Designing a minibinder against a MarR family regulator

This site poses a problem of mixed chemistry. Aromatic and methionine side chains lie among hydroxyl groups, glutamates, lysines and arginines, so a binder has to cover nonpolar surface while giving partners to the polar groups it takes out of water. The target was a putative MarR family transcriptional regulator from Lactobacillaceae. All structures and binding effects described here were predicted, not measured.

Target sequence: MADQTTQLLTAIRAVQEQHEEFKAGFWQFAITNLTSEIPAEIITKFKTLKMTHSEMEILSELTNFDHNLIPYKVLQERVLFSQGMFSRYINRLDKAELITKIKQANNKKEVLLSITETGKYVAKLHADMHRLEREHNENALTSFSPAEIQTTIKVLHSLTNNPMH

Starting binder, 91 residues: SFFSSSDYRRIRRFLDEAGVDRGLLNESEAQDAVDFLVFSGVSADSSPDEVSEVFEEFFFDDDDYDDDDDDDFDDELLLESFNQTLERYFG

Predicted starting complex, target first:
């Protein structure tokens, strides 16, 4: 029992590290390998950018709204960044012309965010990379039964449903 | 992968010690900093000055228009922690 718990926790850490390593080359891999449907002038701009995975997530969140327009505070609440880092990411995205900040004349304290066309291409690269990751993981799991997968899910939920605080 | 596993792990341990372990960064923020450092050419062989320059570019951009409430407290603590930790990992 104790040996199996140690083995399980070690395996969980290995999966987490692999996912972090996947994210660590994300932007460079995307602009090198996934640009076949992207206009050349936008690819040229992409080569000048140093995008983080969190900034790409922000752009993807913006595309999830019906009209690609969201209040700053609503977006801030949907992501898990500190307020200072979120502000830095938004400012970096605005400077790169991947989003636009829109101040309301009737509510000067409310800032709305809109994704630009260039920003939509970055969100597409983010989606394509995650699709590739999903396909890779699905292929790795094809030798296991649905019952084995479901049992694994139950084990992982047991570890997360009982927080120490 | 474009990056050496050993460089990635060393840079991640640096960000963990300087930021995450001291409550100055969360895990996602540390990972974003690793991405930025590695994309900017930082490796285990980089000098402390090279790393410091890229770190400051990522965390302390002069072009910010920030609201006053968002930024001021953690910047000084993070920079101090970074400088205390830097020479153990680079150079």
């Amino acid at each position: 029992m104790a040996d199996q718990t140690t083995q399980l926790l070690t395996a969980i850490r290995a999966v987490q590290e692999q996912h972090e390593e996947f994210k660590a080359g994300f932007w460079q891999f995307a602009i090198t390998n996934l640009t076949s449907e992207i206009p050349a002038e936008i690819i040229t701009k992409f080569k000048t950018l140093k995008m983080t995975h969190s900034e790409m997530e922000i752009l993807s969140e913006l595309t999830n709204f019906d009209h690609n327009l969201i209040p700053y505070k609503v977006l801030q609440e949907r992501v898990l960044f500190s307020q200072g880092m979120f502000s830095r990411y938004i400012n970096r995205l605005d400077k790169a012309e991947l989003i636009t900040k829109i101040k309301q004349a009737n509510n000067k304290k409310e800032v709305l965010l809109s994704i630009t066309e260039t920003g939509k291409y970055v969100a597409k690269l983010h989606a394509d990379m995650h699709r590739l990751e999903r396909e890779h993981n699905e292929n790795a799991l094809t030798s296991f039964s649905p019952a084995e997968i479901q049992t694994t899910i139950k084990v992982l939920h047991s570890l997360t449903n009982n927080p120490m605080h | 992968s474009f990056f050496s596993s050993s460089d990635y792990r060393r840079i991640r341990r640096f960000l963990d010690e300087a930021g995450v372990d001291r409550g100055l960064l969360n895990e996602s923020e540390a990972q974003d900093a690793v991405d930025f450092l590695v994309f900017s050419g930082v490796s285990a062989d980089s000098s402390p000055d090279e790393v410091s320059e890229v770190f400051e570019e990522f965390f302390f951009d002069d072009d910010d228009y920030d609201d006053d409430d968002d930024d001021d407290f953690d910047d000084e603590l993070l920079l101090e922690s970074f400088n205390q930790t830097l020479e153990r990992y680079f150079g």

Each candidate was made by replacing binder residues in the parent, the best design up to that point.

1. Phe39 to Glu put an acid in binder helix 2, where the ring had rested against target Trp27, Gln28, Leu49 and Lys50. Predicted affinity was about the same, and the parent was kept. Glu39 still touched Trp27 and hydrogen-bonded to the backbone of Trp27 and Gln28, which may have offset the lost packing.

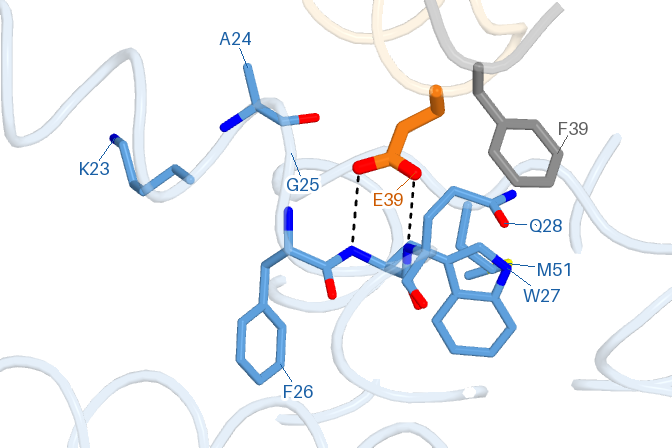
Phe39 to Glu, with the old side chain in gray, the new one in orange, and target residues including Trp27 and Gln28 in blue. In every panel, a dashed line is a polar contact in that particular model; only those that persist from model to model count as bonds in the text.

2. Tyr8 to Ser shortened a helix 1 side chain that had covered target Glu20, Glu21 and Ala24 and hydrogen-bonded to the Glu20 backbone. Predicted affinity held roughly level, so Tyr8 stayed. Serine made no lasting contact, suggesting that the ring was dispensable or that new packing of binder Phe73 against target Gly84 compensated.

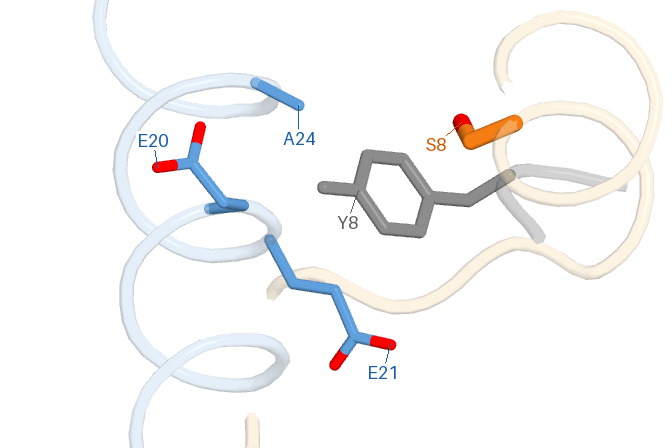
Tyr8 to Ser beside target Glu20, Glu21 and Ala24.

3. Glu29 to Tyr and Asp32 to Ile in helix 2 came with Asp75 to Ala in helix 4. Glu29 had hydrogen-bonded to target Ser82 and Asp32 to target Ser54 and Tyr89, while Asp75 had formed a salt bridge with target Arg88. Predicted affinity fell sharply, and the candidate was dropped. No reliable binding pose emerged. Losing these polar pairings was a plausible cause, though their separate costs were unknown.

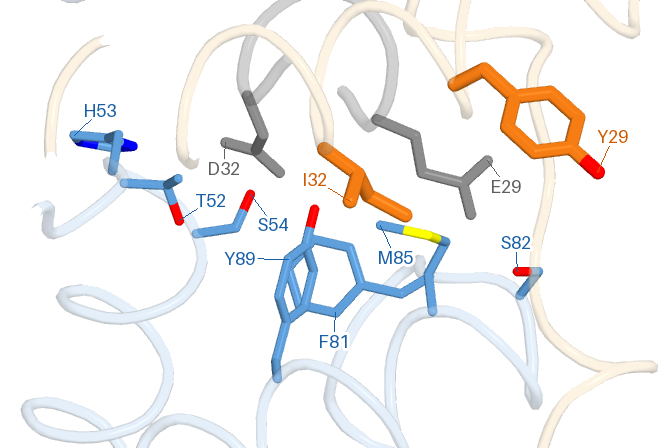
Asp32 to Ile and Glu29 to Tyr, laid onto the parent's pose near target Ser54, Ser82 and Tyr89.

4. Glu57 to Asn removed a helix 3 charge that had been paired with target Lys50. This candidate was expected to be a weaker binder and was set aside. Its placement was uncertain, but a shorter, neutral amide cannot form that salt bridge, which probably mattered.

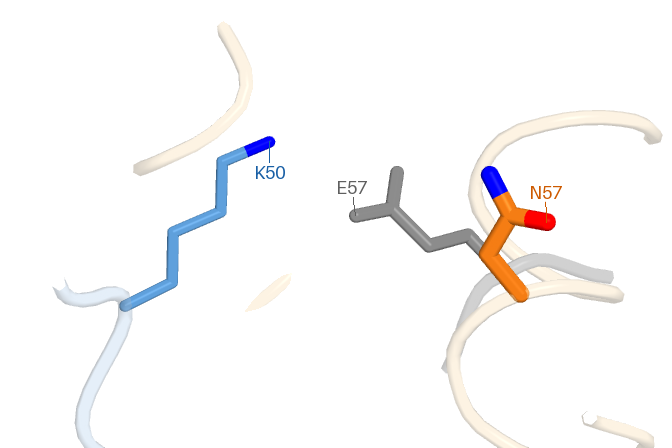
Glu57 to Asn beside target Lys50.

5. Phe58 to His changed a helix 3 ring that had nestled among target Met85, Tyr89 and Arg92. Predicted affinity decreased, and Phe58 remained. The new contacts could not be assigned with confidence; the smaller, more polar histidine may have suited this largely nonpolar patch less well.

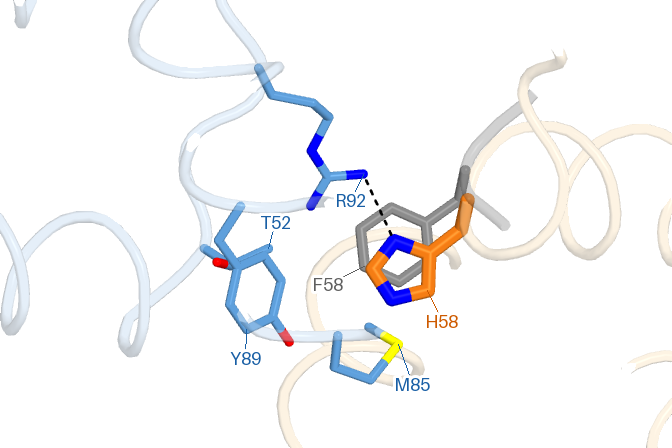
Phe58 to His among target Thr52, Met85, Tyr89 and Arg92.

6. Asp32 to Ser, made alone, altered the helix 2 residue that had touched target Thr52 and hydrogen-bonded to Tyr89 and to the backbone and side chain of Ser54. Predicted affinity fell, so the parent stood. The complex was not dependably modelled. A lone hydroxyl presumably could not reproduce the carboxylate's network.

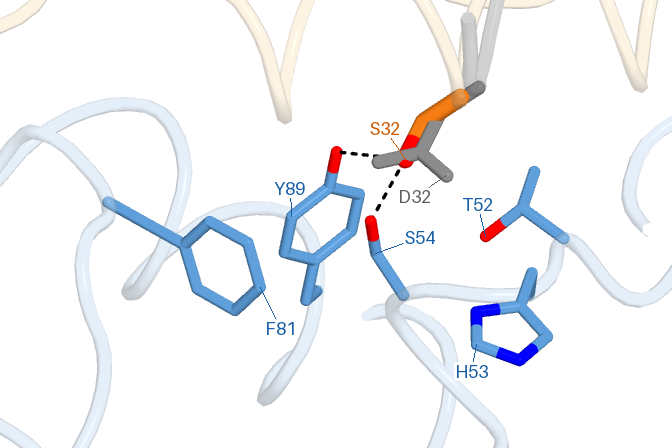
Asp32 to Ser near target Thr52, Ser54 and Tyr89.

7. Asp63 to Gly stripped the side chain from a loop residue with no persistent target contact. Predicted affinity scarcely moved, and the replacement was not kept. Glycine only grazed target Lys95, which gained a salt bridge from binder Asp61, while binder Tyr8 and Phe39 lost some contact. The Asp63 side chain apparently contributed little.

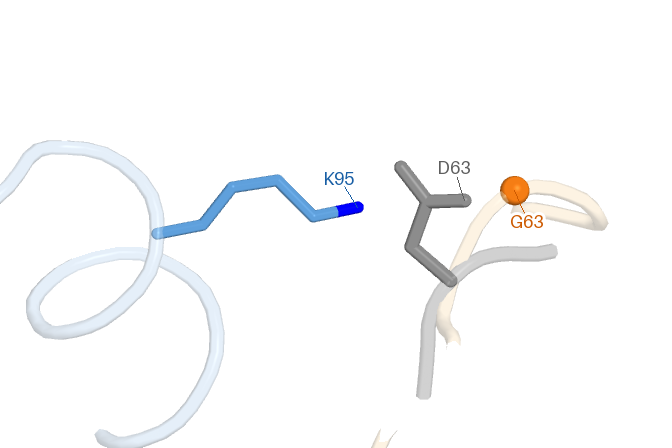
Asp63 to Gly near target Lys95.

8. Tyr8 to Phe, Asp32 to Glu and Phe58 to Tyr were conservative replacements across helices 1 to 3. Tyr8 had hydrogen-bonded to target Glu20 and Asp32 to target Ser54 and Tyr89, while Phe58 had lain against target Met85, Tyr89 and Arg92. Expected to be a weaker binder, the candidate was discarded. It had no trustworthy pose. The longer acid or the hydroxyl added at position 58 may have disturbed a close fit, but neither was isolated.

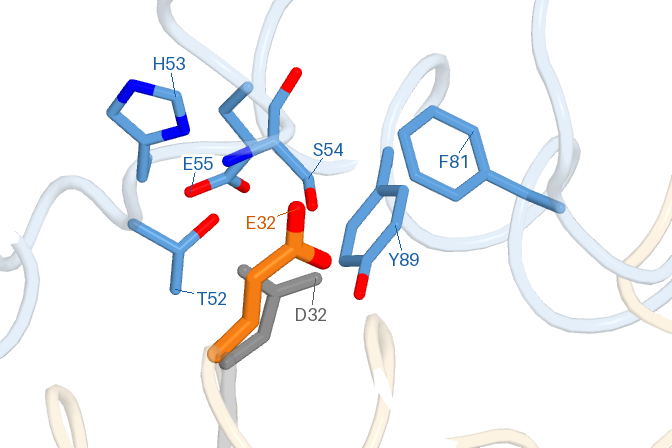
Asp32 to Glu, laid onto the parent's pose near target Thr52, Ser54 and Tyr89.

9. Asp35 to Gln placed a longer, neutral side chain in helix 2, where aspartate had touched target Ala24. Predicted affinity rose, and this became the parent. Gln35 kept that contact and hydrogen-bonded to the backbone of target His53, probably helped by its reach and its ability to donate a hydrogen bond. Elsewhere, binder Ser5 bonded to target Glu21, and binder Asp72 met target Gln83 and Gly84.

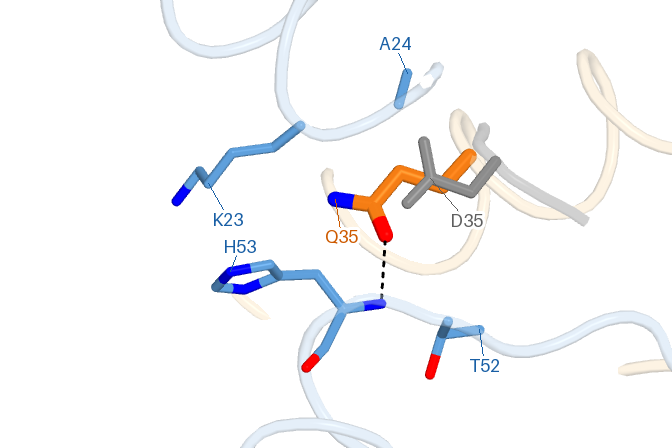
Asp35 to Gln among target Lys23, Ala24, Thr52 and His53.

10. Phe2 to Tyr and Asp67 to Tyr, both in loops, accompanied Asp16 to Tyr in helix 1. Phe2 had leaned on target Gln28, and neither aspartate had held a steady contact. Predicted affinity increased, and all three were carried forward. Tyr2 lay against target Gln28 and Phe29 and hydrogen-bonded to Asn33, Tyr67 met target Val111, and Tyr16 just brushed target Glu20. The new bond and added packing may both have helped, though no single replacement could be credited.

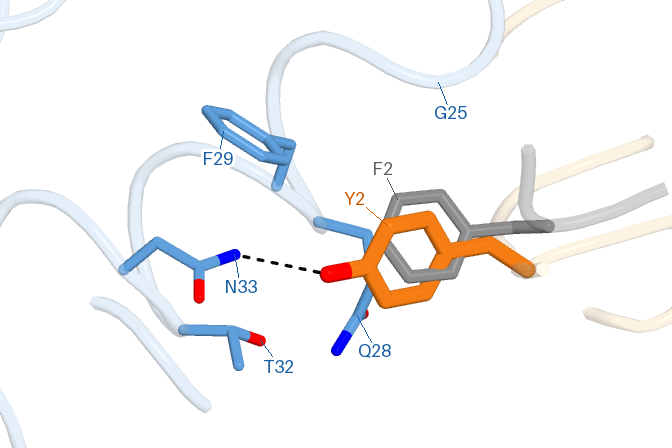
Phe2 to Tyr beside target Gln28, Phe29 and Asn33.

11. Glu29 to Trp and Asp32 to Leu in helix 2 were combined with Asp75 to Tyr in helix 4. Glu29 had bonded to target Ser82 and Asp32 to target Ser54 and Tyr89, whereas Asp75 had no stable partner in this parent. The decrease in predicted affinity was large, and none was retained. No convincing pose was found. As in candidate 3, bulky or nonpolar groups probably left target hydroxyls and backbone without their partners.

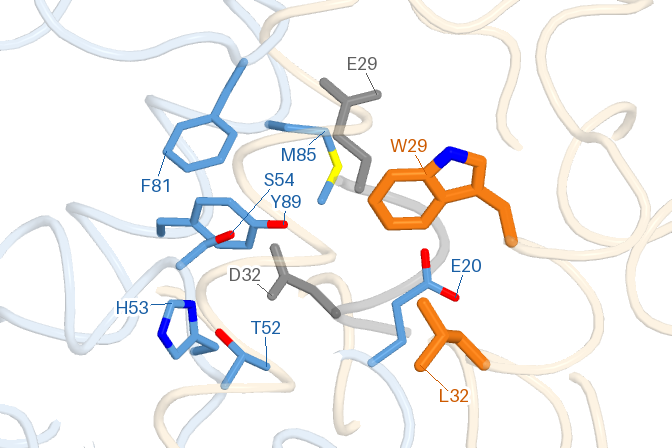
Asp32 to Leu and Glu29 to Trp, laid onto the parent's pose near target Ser54, Phe81, Met85 and Tyr89.

12. Phe36 to Tyr added a hydroxyl to a helix 2 ring that had lain along target Lys50. With predicted affinity essentially unchanged, the parent stayed. Tyrosine made the same contact, and its hydroxyl seemed to find no useful partner.

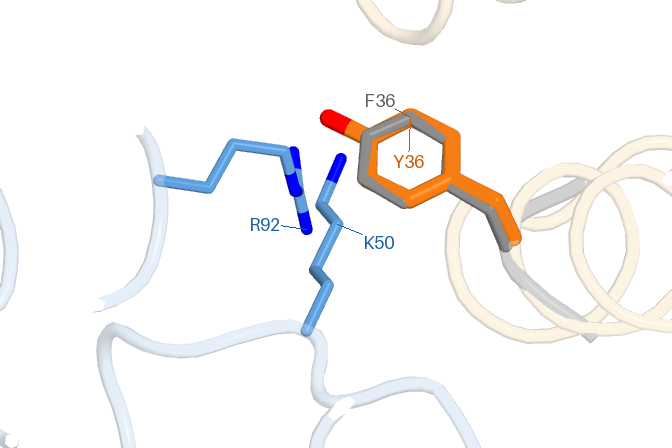
Phe36 to Tyr beside target Lys50 and Arg92.

13. Ser5 to Phe enlarged a helix 1 residue that had hydrogen-bonded to target Glu21. Predicted affinity fell, and serine was kept. The ring touched Glu21 without that bond, and binder Tyr2 lost its hold on target Gln28, Phe29 and Asn33. The bulk may have displaced the binder's N-terminus.

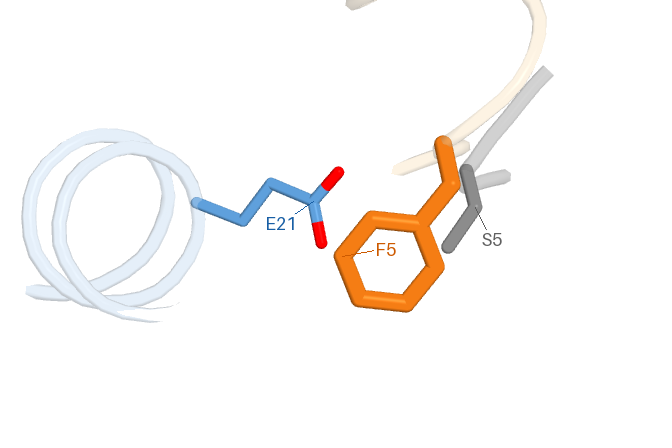
Ser5 to Phe beside target Glu21.

14. Tyr2 to Phe and Phe73 to Tyr in the loops came with Phe58 to Tyr in helix 3. Tyr2 had bonded to target Asn33, Phe73 had covered target Gly84 and Met85, and Phe58 had touched target Thr52, Met85 and Tyr89. The candidate was expected to be a weaker binder and went no further. Phe2 kept its packing but lost the bond, and Tyr73 had no lasting contact. Tyr58 exchanged target Tyr89 for Arg92 and bonded through its backbone to target Arg88. Any of these losses could have contributed.

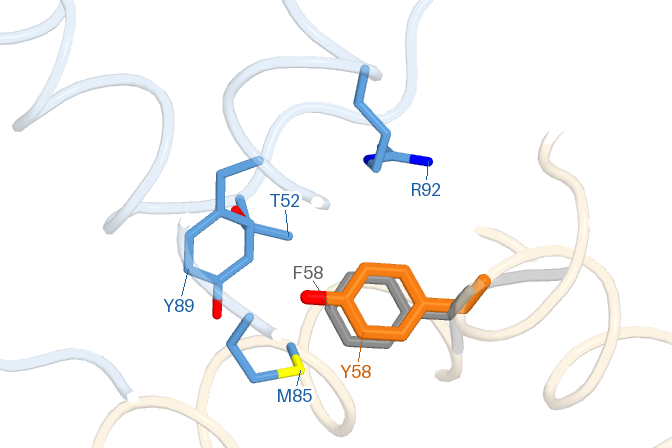
Phe58 to Tyr among target Thr52, Met85, Tyr89 and Arg92.

15. Phe39 to Leu reduced a helix 2 side chain that had contacted target Trp27, Gln28 and Lys50. Predicted affinity rose, and the replacement was adopted. Leu39 still touched Trp27 and Lys50, while binder Phe58 gained packing against target Arg92. Leucine may have fitted more easily, but the contacts did not clearly explain the gain: the same Arg92 contact had appeared in candidate 12 without benefit.

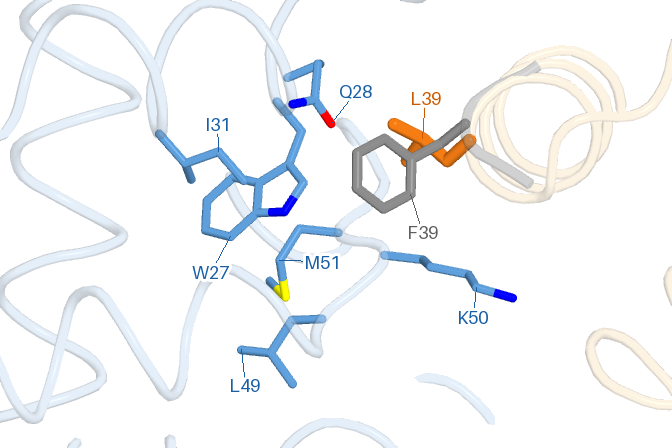
Phe39 to Leu near target Trp27, Gln28 and Lys50.

Candidate 15 was the best design overall, with a confidently modelled interface and a predicted affinity far above the start. It carried Phe2 to Tyr, Asp16 to Tyr, Asp35 to Gln, Phe39 to Leu and Asp67 to Tyr.

Final sequence: SYFSSSDYRRIRRFLYEAGVDRGLLNESEAQDAVQFLVLSGVSADSSPDEVSEVFEEFFFDDDDYDYDDDDDFDDELLLESFNQTLERYFG

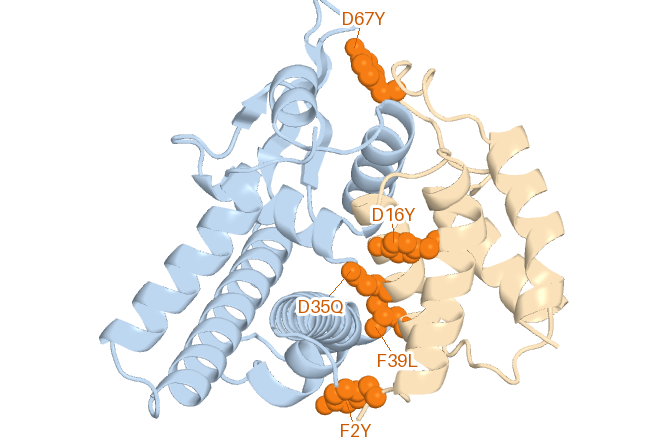
The final complex, with the target in pale blue, the binder in pale orange, and side chains that differ from the start as orange spheres.

The predictions favored a binder with specific polar anchors: Asp32 facing target Ser54 and Tyr89, Glu57 paired with target Lys50, and Gln35 reaching the backbone of target His53. Glu29, opposite target Ser82, probably belonged with them, although it was only changed alongside other residues. For packing, they favored Phe58 against target Met85 and Tyr89, and Leu39 against target Trp27 and Lys50. Near the binder's N-terminus, a small, polar Ser5 suited target Glu21, while support for Tyr2 at target Asn33, and for Tyr16 and Tyr67, came only from combined replacements. Binder positions 8, 36 and 63 tolerated the single changes tried. The predictions argued against trading the anchoring acids for neutral or hydrophobic groups, making the ring at position 58 more polar, or adding bulk at position 5.